Target: the PH domain of mouse Rho guanine nucleotide exchange factor 6.

Target sequence: DIKTLGNVIFMSQVVMQHGACEEKEERYFLLFSSVLIMLSASPRMSGFMYQGKIPIAGMVVNRLDEIEGSDCMFEITGSTVERIVVHCNNNQDFQEWMEQLNRLTK

Starting nanobody, numbered sequentially along the chain: EVQLVESGGGLVQPGGSLTLSCAASGFAVRDNLMAWYRQAPGKKRELVAGIYSSGLRRYMDSVKGRFTISRDNAKNSVYLQMNSLRAEDTAVYYCATLRFDGGRIFMVWGQGTLVTVSS

Backbone model:
Amino acid sequence: DIKTLGNVIFMSQVVMQHGACEEKEERYFLLFSSVLIMLSASPRMSGFMYQGKIPIAGMVVNRLDEIEGSDCMFEITGSTVERIVVHCNNNQDFQEWMEQLNRLTK
Amino acid sequence: EVQLVESGGGLVQPGGSLTLSCAASGFAVRDNLMAWYRQAPGKKRELVAGIYSSGLRRYMDSVKGRFTISRDNAKNSVYLQMNSLRAEDTAVYYCATLRFDGGRIFMVWGQGTLVTVSS
């Protein structure tokens, strides 16, 4: 249950691509110590729709920002999740995601 | 019951300053993500600044360097110091936090405080 997850470590809007699909989806990523929650905005503006979660345990995070055209991007992989490519809105968000996810996955 | 009450809005000339306050009750601001949003007439509500339980502060690009979010845990309050105000900063400003209830995730908003930047 979400109430038992502790404090929100970081949250930001991202654009994600799932697997080999070129479709880009706007999401809000909501980070807890044990799990990354993926949300989309509700049409009613005051709520969010749950879209999925990725456990921190087993998560592998790789920066993509040294590849030309991939600034502010990283990928999430692992034994339980199909590859997700994440596009951050800006470098500040990207650096924070890398800091927090590297801290939690090591 | 969770409540957020904003104050400090008003009319100010370009280049001026205002401090917005948000008094929270029903939860501790130190343990929660607190944010300021704003909504100009005819526009979508947009995030202005946030402060996380860790103390990390975040700002939208257009206010970075001009606005500062802070909190006072003893007063259970969050503040937005707004400097070098511009006409485009005119909006109703809302204090907000995430709530988790009944398996749902939603924003709780204050009533808003109007900031008008006009010469």

Every structure and effect on binding described here was computed, not measured in an experiment.

## Variant 1

F100Q/I105M, both in CDR3, lowered predicted affinity relative to the starting design, which remained the template. Phe100 had rested against target Ile2, Val8, Leu30 and Phe32, while Ile105 touched target Ile2 and Leu39 and shared a backbone hydrogen bond with Phe48. The variant could not be placed reliably, perhaps because polar glutamine suited this hydrophobic patch poorly.

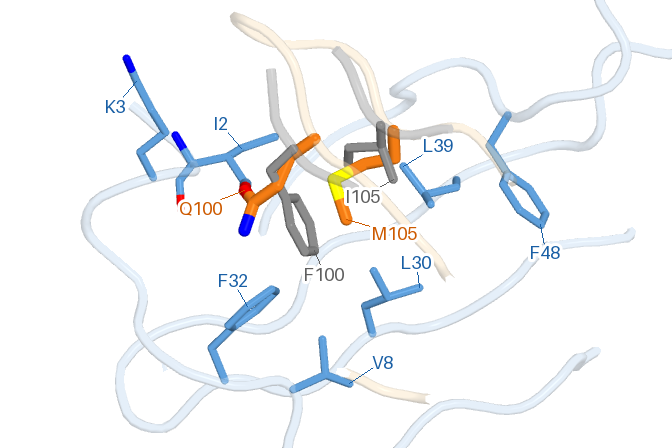
F100Q/I105M, with old side chains in gray, new ones in orange, and target residues including Ile2, Leu30, Phe32 and Leu39 in blue. Each close-up shows one of several predicted models, with close polar atoms joined by dashes; the description keeps to bonds found in a majority of the models.

## Variant 2

S53A/R57L in CDR2 had a large positive predicted effect and became the template. Ala53 lay against target Asn7, as serine had. Arg57 had grazed target Gln92, whereas leucine made no consistent contact, and binder Tyr52 stopped packing against target Met11. The pair removed a hydroxyl and a positive charge, but the contacts did not explain the gain.

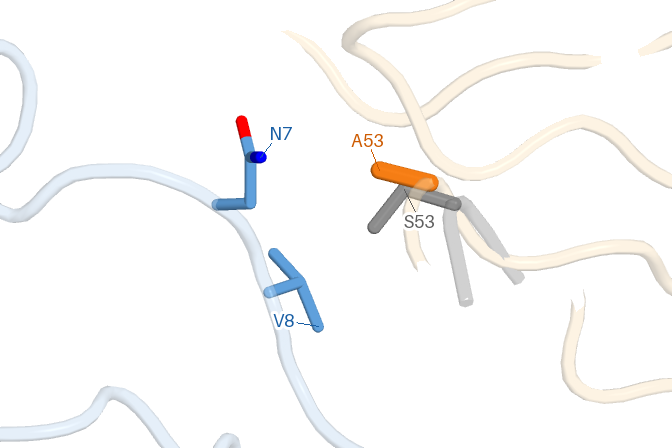
S53A beside target Asn7 and Val8.

## Variant 3

Y59N/F100V was predicted to destabilize the complex greatly. Tyr59 in CDR2 had only brushed target Gln92, while Phe100 covered target Ile2, Leu30 and Phe32. No dependable pose emerged. Valine, though hydrophobic, may have been too short to replace the ring.

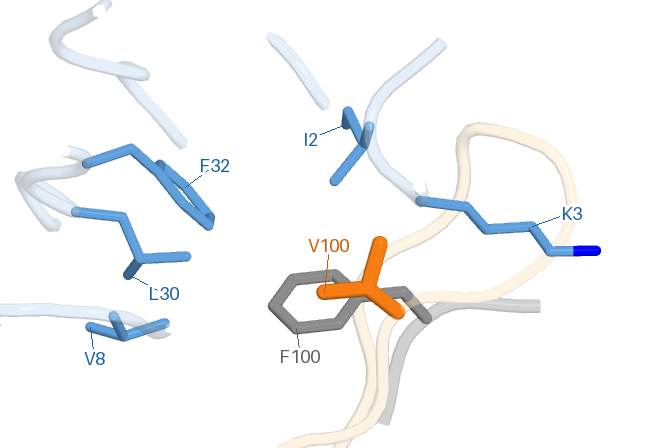
F100V among target Ile2, Val8, Leu30 and Phe32.

## Variant 4

Y52I/G102I was far inferior to the template by the score. Tyr52 in CDR2 had lain along target Val8, Ile9 and Phe10 and hydrogen-bonded to the Met11 backbone, which an isoleucine side chain cannot do. Gly102 had no steady contact, although replacing it could have strained CDR3. The new contacts were uncertain.

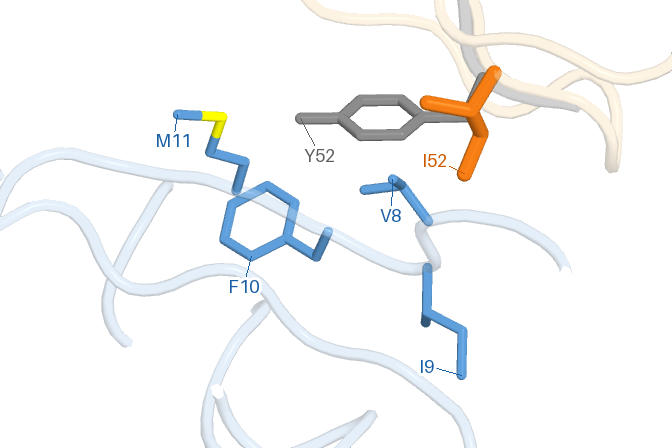
Y52I laid onto the template's pose, near target Val8, Ile9, Phe10 and Met11.

## Variant 5

With L98W/D101S in CDR3, predicted affinity was much lower. Leu98 had fitted against target Leu30 and Phe48, and Asp101 had only just reached target Lys3. Tryptophan may have overfilled the leucine's space, but there was no trustworthy pose to confirm this.

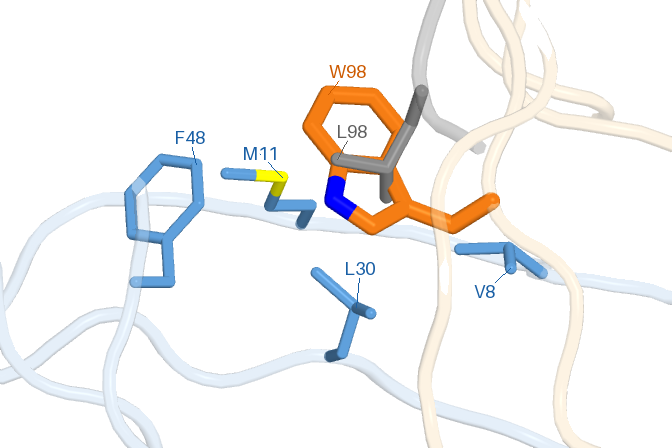
L98W with target Val8, Met11, Leu30 and Phe48.

## Variant 6

The predicted effect of R58Y/F100W was strongly negative. Arg58 in CDR2 had contacted target Phe10 and Gln92 and formed a salt bridge with Asp93. Tyrosine removed that charge, while tryptophan may have been too bulky for the Phe100 site on target Ile2, Leu30 and Phe32. The binding geometry was unresolved.

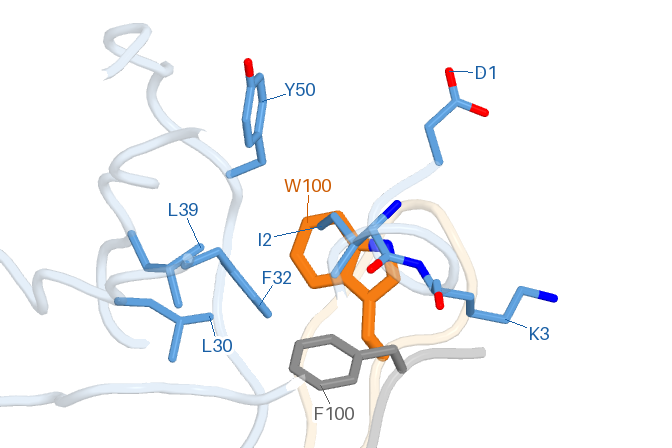
F100W overlaid on the template's pose, with target Ile2, Leu30, Phe32, Leu39 and Tyr50.

## Variant 7

R58A/L98I gave much lower predicted affinity, with no reliable pose. Alanine probably could not reach target Phe10, Gln92 or Asp93 as arginine had. Isoleucine branches closer to the backbone than leucine and may have fitted target Leu30 and Phe48 less well. Either change could have been responsible.

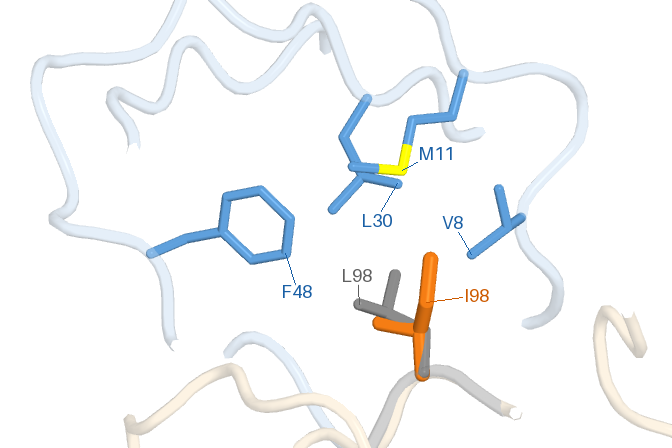
L98I placed on the template's pose, near target Met11, Leu30 and Phe48.

## Variant 8

By the score, D31Q/L56Y was far inferior. Asp31 in CDR1 had skimmed target Asn7, and Leu56 in CDR2 had leaned on target Phe10 and Glu96. A ring may have fitted there less well than leucine, but the variant's placement was too uncertain to tell.

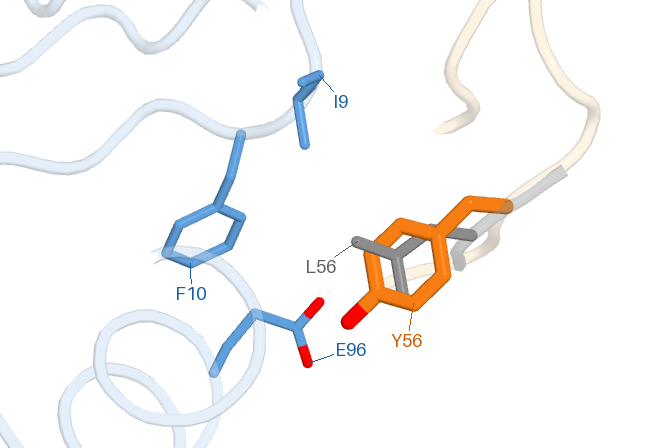
L56Y next to target Ile9, Phe10 and Glu96.

## Variant 9

D31E/R58F was predicted to destabilize the complex severely. Glutamate preserved the charge at a position that hardly met target Asn7. Phenylalanine could in principle pack against target Phe10, but offered no polar group to replace arginine's link to target Asp93. The new contacts could not be established.

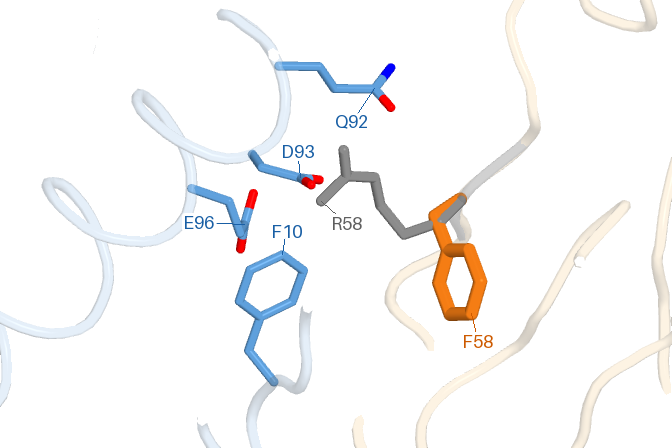
R58F laid onto the template's pose, with target Phe10, Gln92, Asp93 and Glu96.

## Variant 10

D31H/Y52L had a large negative predicted effect and left the pose in doubt. Asp31 had made only marginal contact with target Asn7, so position 52 seemed the likelier cause. Leucine lacked both tyrosine's flat ring, suited to target Val8 through Phe10, and a hydroxyl for the Met11 backbone.

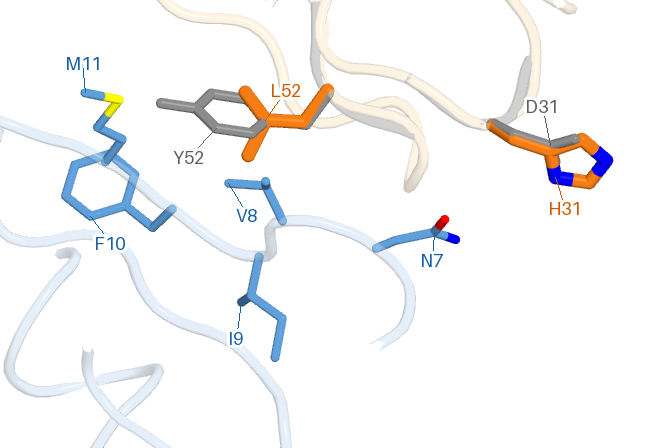
D31H/Y52L superimposed on the template's pose, along target Asn7 through Met11.

## Variant 11

Predicted affinity was far lower for L56F/R104H, which yielded no credible pose. Arg104 in CDR3 had scarcely touched target Met45. Phenylalanine put another rigid ring where Leu56 had met target Phe10 and Glu96, though its effect could not be separated from the loss of arginine.

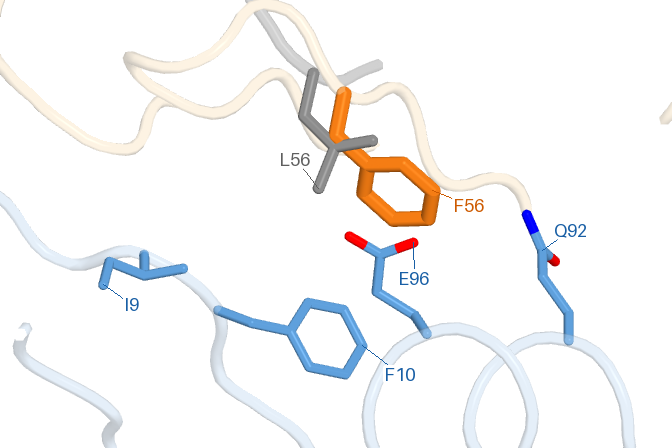
L56F near target Ile9, Phe10, Gln92 and Glu96.

## Variant 12

Y52V/F100E was greatly inferior by the score. Valine could not reproduce the Tyr52 hydrogen bond to target Met11, and glutamate brought a charge to the position facing target Ile2, Leu30 and Phe32. Burying a carboxylate there would probably be costly, although the arrangement remained undetermined.

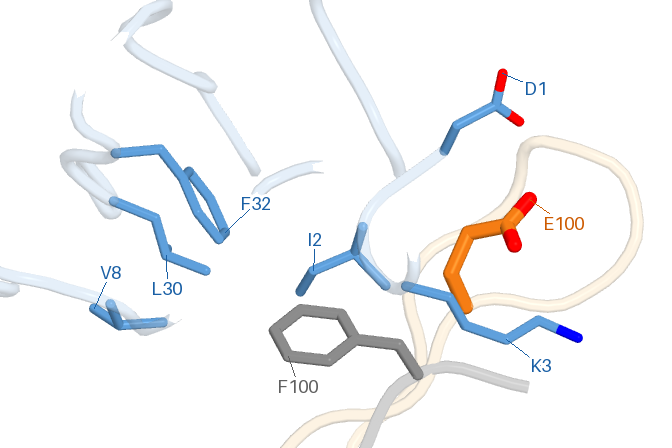
F100E with target Ile2, Lys3, Val8, Leu30 and Phe32.

## Variant 13

R58Q/D101E was predicted to stabilize the complex and joined S53A/R57L in the template. Gln58 kept the packing against target Phe10, gave up Gln92 and the Asp93 salt bridge, and gained a hydrogen bond to the target Met11 backbone. Glu101 lost aspartate's faint contact with target Lys3, while framework Asp61 newly met target Asn90. A neutral amide bonded to backbone may have been worth more than the salt bridge, but neither change was tested alone.

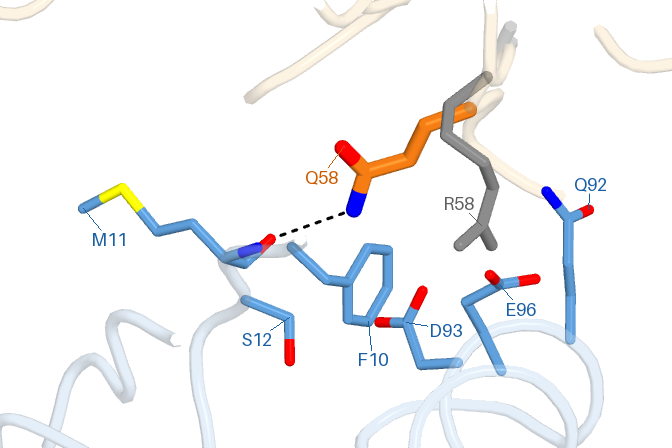
R58Q with target Phe10, Met11, Gln92 and Asp93.

## Variant 14

L56Y/Y59R had lower predicted affinity than the new template. Tyr56 retained leucine's contacts with target Phe10 and Glu96 and added a hydrogen bond to Gln92, which binder position 59 still only brushed. Binder Asp61, however, lost its contact with target Asn90. That may have reflected a shift in fit that outweighed the added bond.

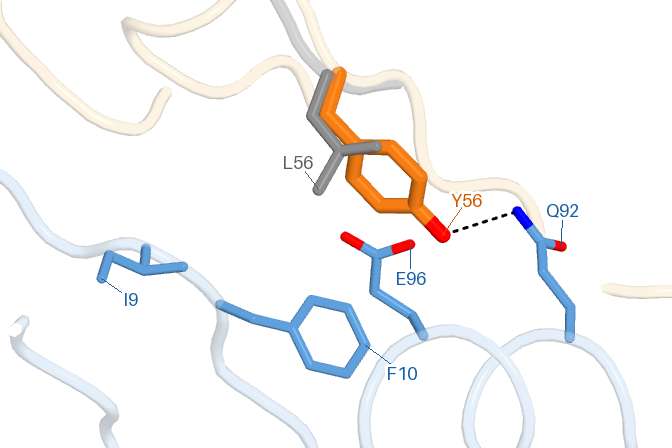
L56Y beside target Phe10, Gln92 and Glu96.

## Variant 15

For L33N/S54T, the predicted effect was sharply negative. Leu33 in CDR1 had sat against target Met11, whereas Ser54 in CDR2 had no lasting contact. The variant had no well-defined pose, but polar asparagine was plausibly a poor partner for methionine.

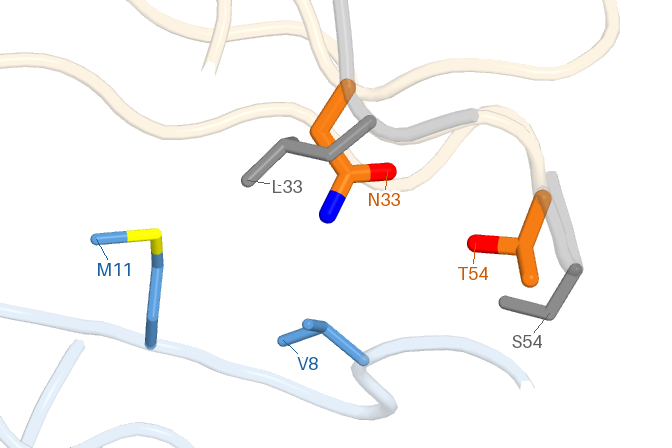
L33N/S54T near target Val8 and Met11.

## Variant 16

Y59R/F106I was inferior by the score. Arg59, like tyrosine, grazed target Gln92. In CDR3, Ile106 kept light contact with target Ser46 and Gly47 but no longer reached Phe48. Binder Lys64, Leu98 and Phe100 also lost packing against target Gln92, Leu30 and Val8, respectively, suggesting that peripheral changes had loosened the wider interface.

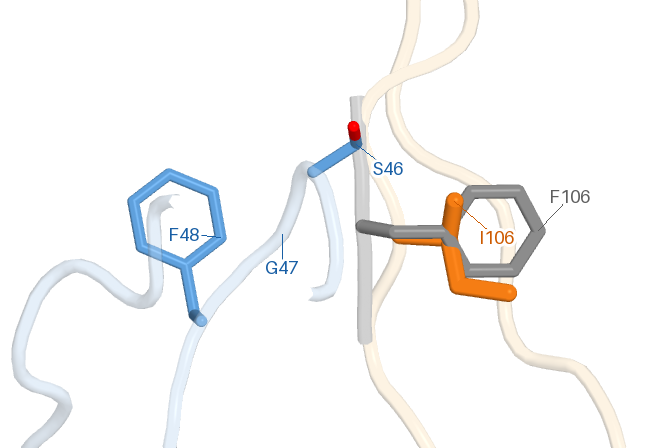
F106I alongside target Ser46, Gly47 and Phe48.

## Variant 17

Y52V/F100M was predicted to destabilize the complex strongly, and could not be positioned with confidence. Valine again removed the tyrosine that spanned target Val8 through Met11. Flexible methionine may have covered target Ile2, Val8, Leu30 and Phe32 less well than Phe100, though Y52V alone might have explained the result.

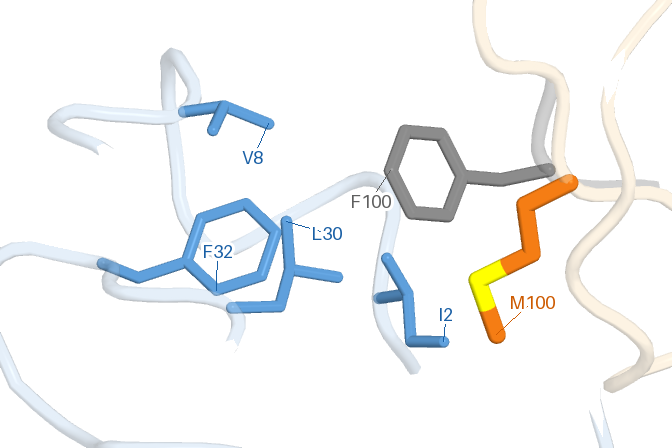
F100M overlaid on the template's pose, among target Ile2, Val8, Leu30 and Phe32.

## Variant 18

A53L/L57T led to much lower predicted affinity. Ala53 had nestled against target Asn7, and Leu57 lightly touched target Gln92 in this template. With no reliable pose, crowding at position 53 was only a possibility, and threonine could also have disturbed CDR2.

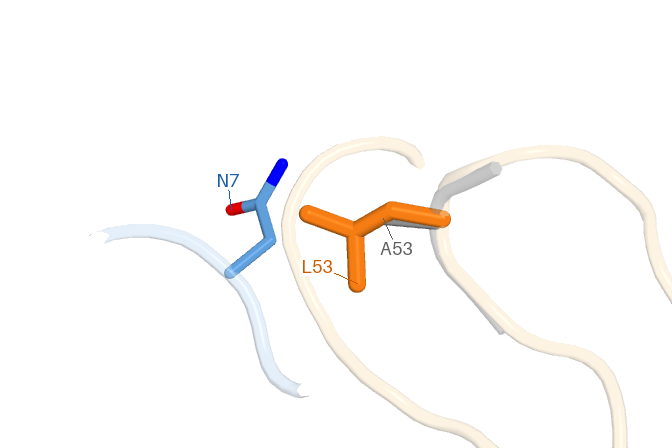
A53L placed on the template's pose, beside target Asn7.

## Variant 19

Y52M/L98Y had a strongly negative predicted effect. Methionine removed the ring and hydroxyl facing target Val8 through Met11, while tyrosine added bulk and polarity where Leu98 had met target Met11, Leu30 and Phe48. Both were plausible mismatches, but the new contacts were unresolved.

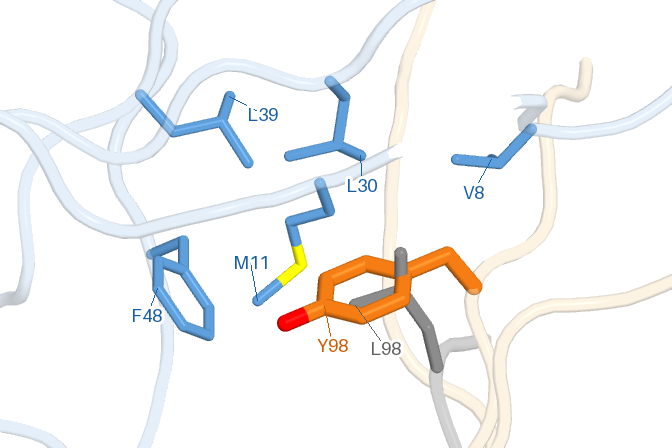
L98Y among target Met11, Leu30, Leu39 and Phe48.

## What the predictions favored

The best design was variant 13, carrying S53A/R57L/R58Q/D101E. It had a confidently modelled interface and much higher predicted affinity than the start.

Final sequence: EVQLVESGGGLVQPGGSLTLSCAASGFAVRDNLMAWYRQAPGKKRELVAGIYASGLLQYMDSVKGRFTISRDNAKNSVYLQMNSLRAEDTAVYYCATLRFEGGRIFMVWGQGTLVTVSS

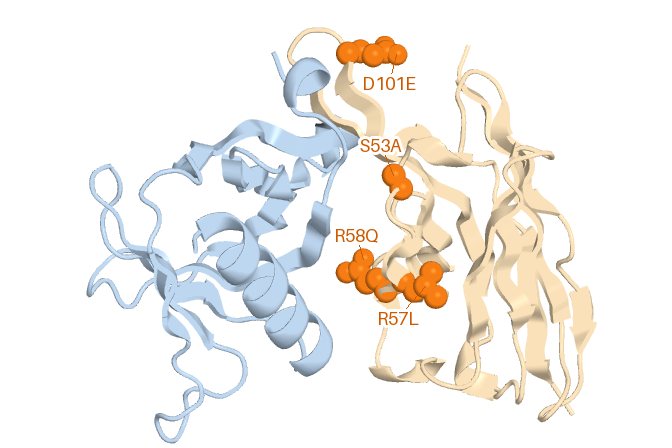
The whole final complex, with the target in pale blue, the binder in pale orange and the side chains changed from the start as orange spheres.

The predictions favored a CDR2 that combined packing with hydrogen bonds to the target's backbone. Binder Tyr52 and Gln58 both touched target Phe10 and bonded to the Met11 backbone, flanked by small Ala53 at target Asn7 and aliphatic Leu56 at target Phe10 and Glu96. Framework Asp61 and Lys64 added contacts with target Asn90 and Gln92. Binder Leu57 and Glu101 made little or no contact, and their individual value remained unknown.

Elsewhere, the preference was for hydrophobic side chains of matched size: binder Leu33 on target Met11, Leu98 on target Met11, Leu30 and Phe48, and Phe100 on target Ile2, Val8, Leu30 and Phe32. Binder Ile105 and Met107 packed against target Phe48, with Ile105 also pairing with its backbone.

The predictions disfavored variants that replaced binder Tyr52 or Phe100, reshaped Leu98, put rings at 56 or 58, placed leucine at 53, made 33 polar, or altered Asp31 or Tyr59. Because all changes came in pairs, these cautions were best supported at positions 52, 98 and 100, where well-packed residues were replaced in several ways and predicted affinity fell each time.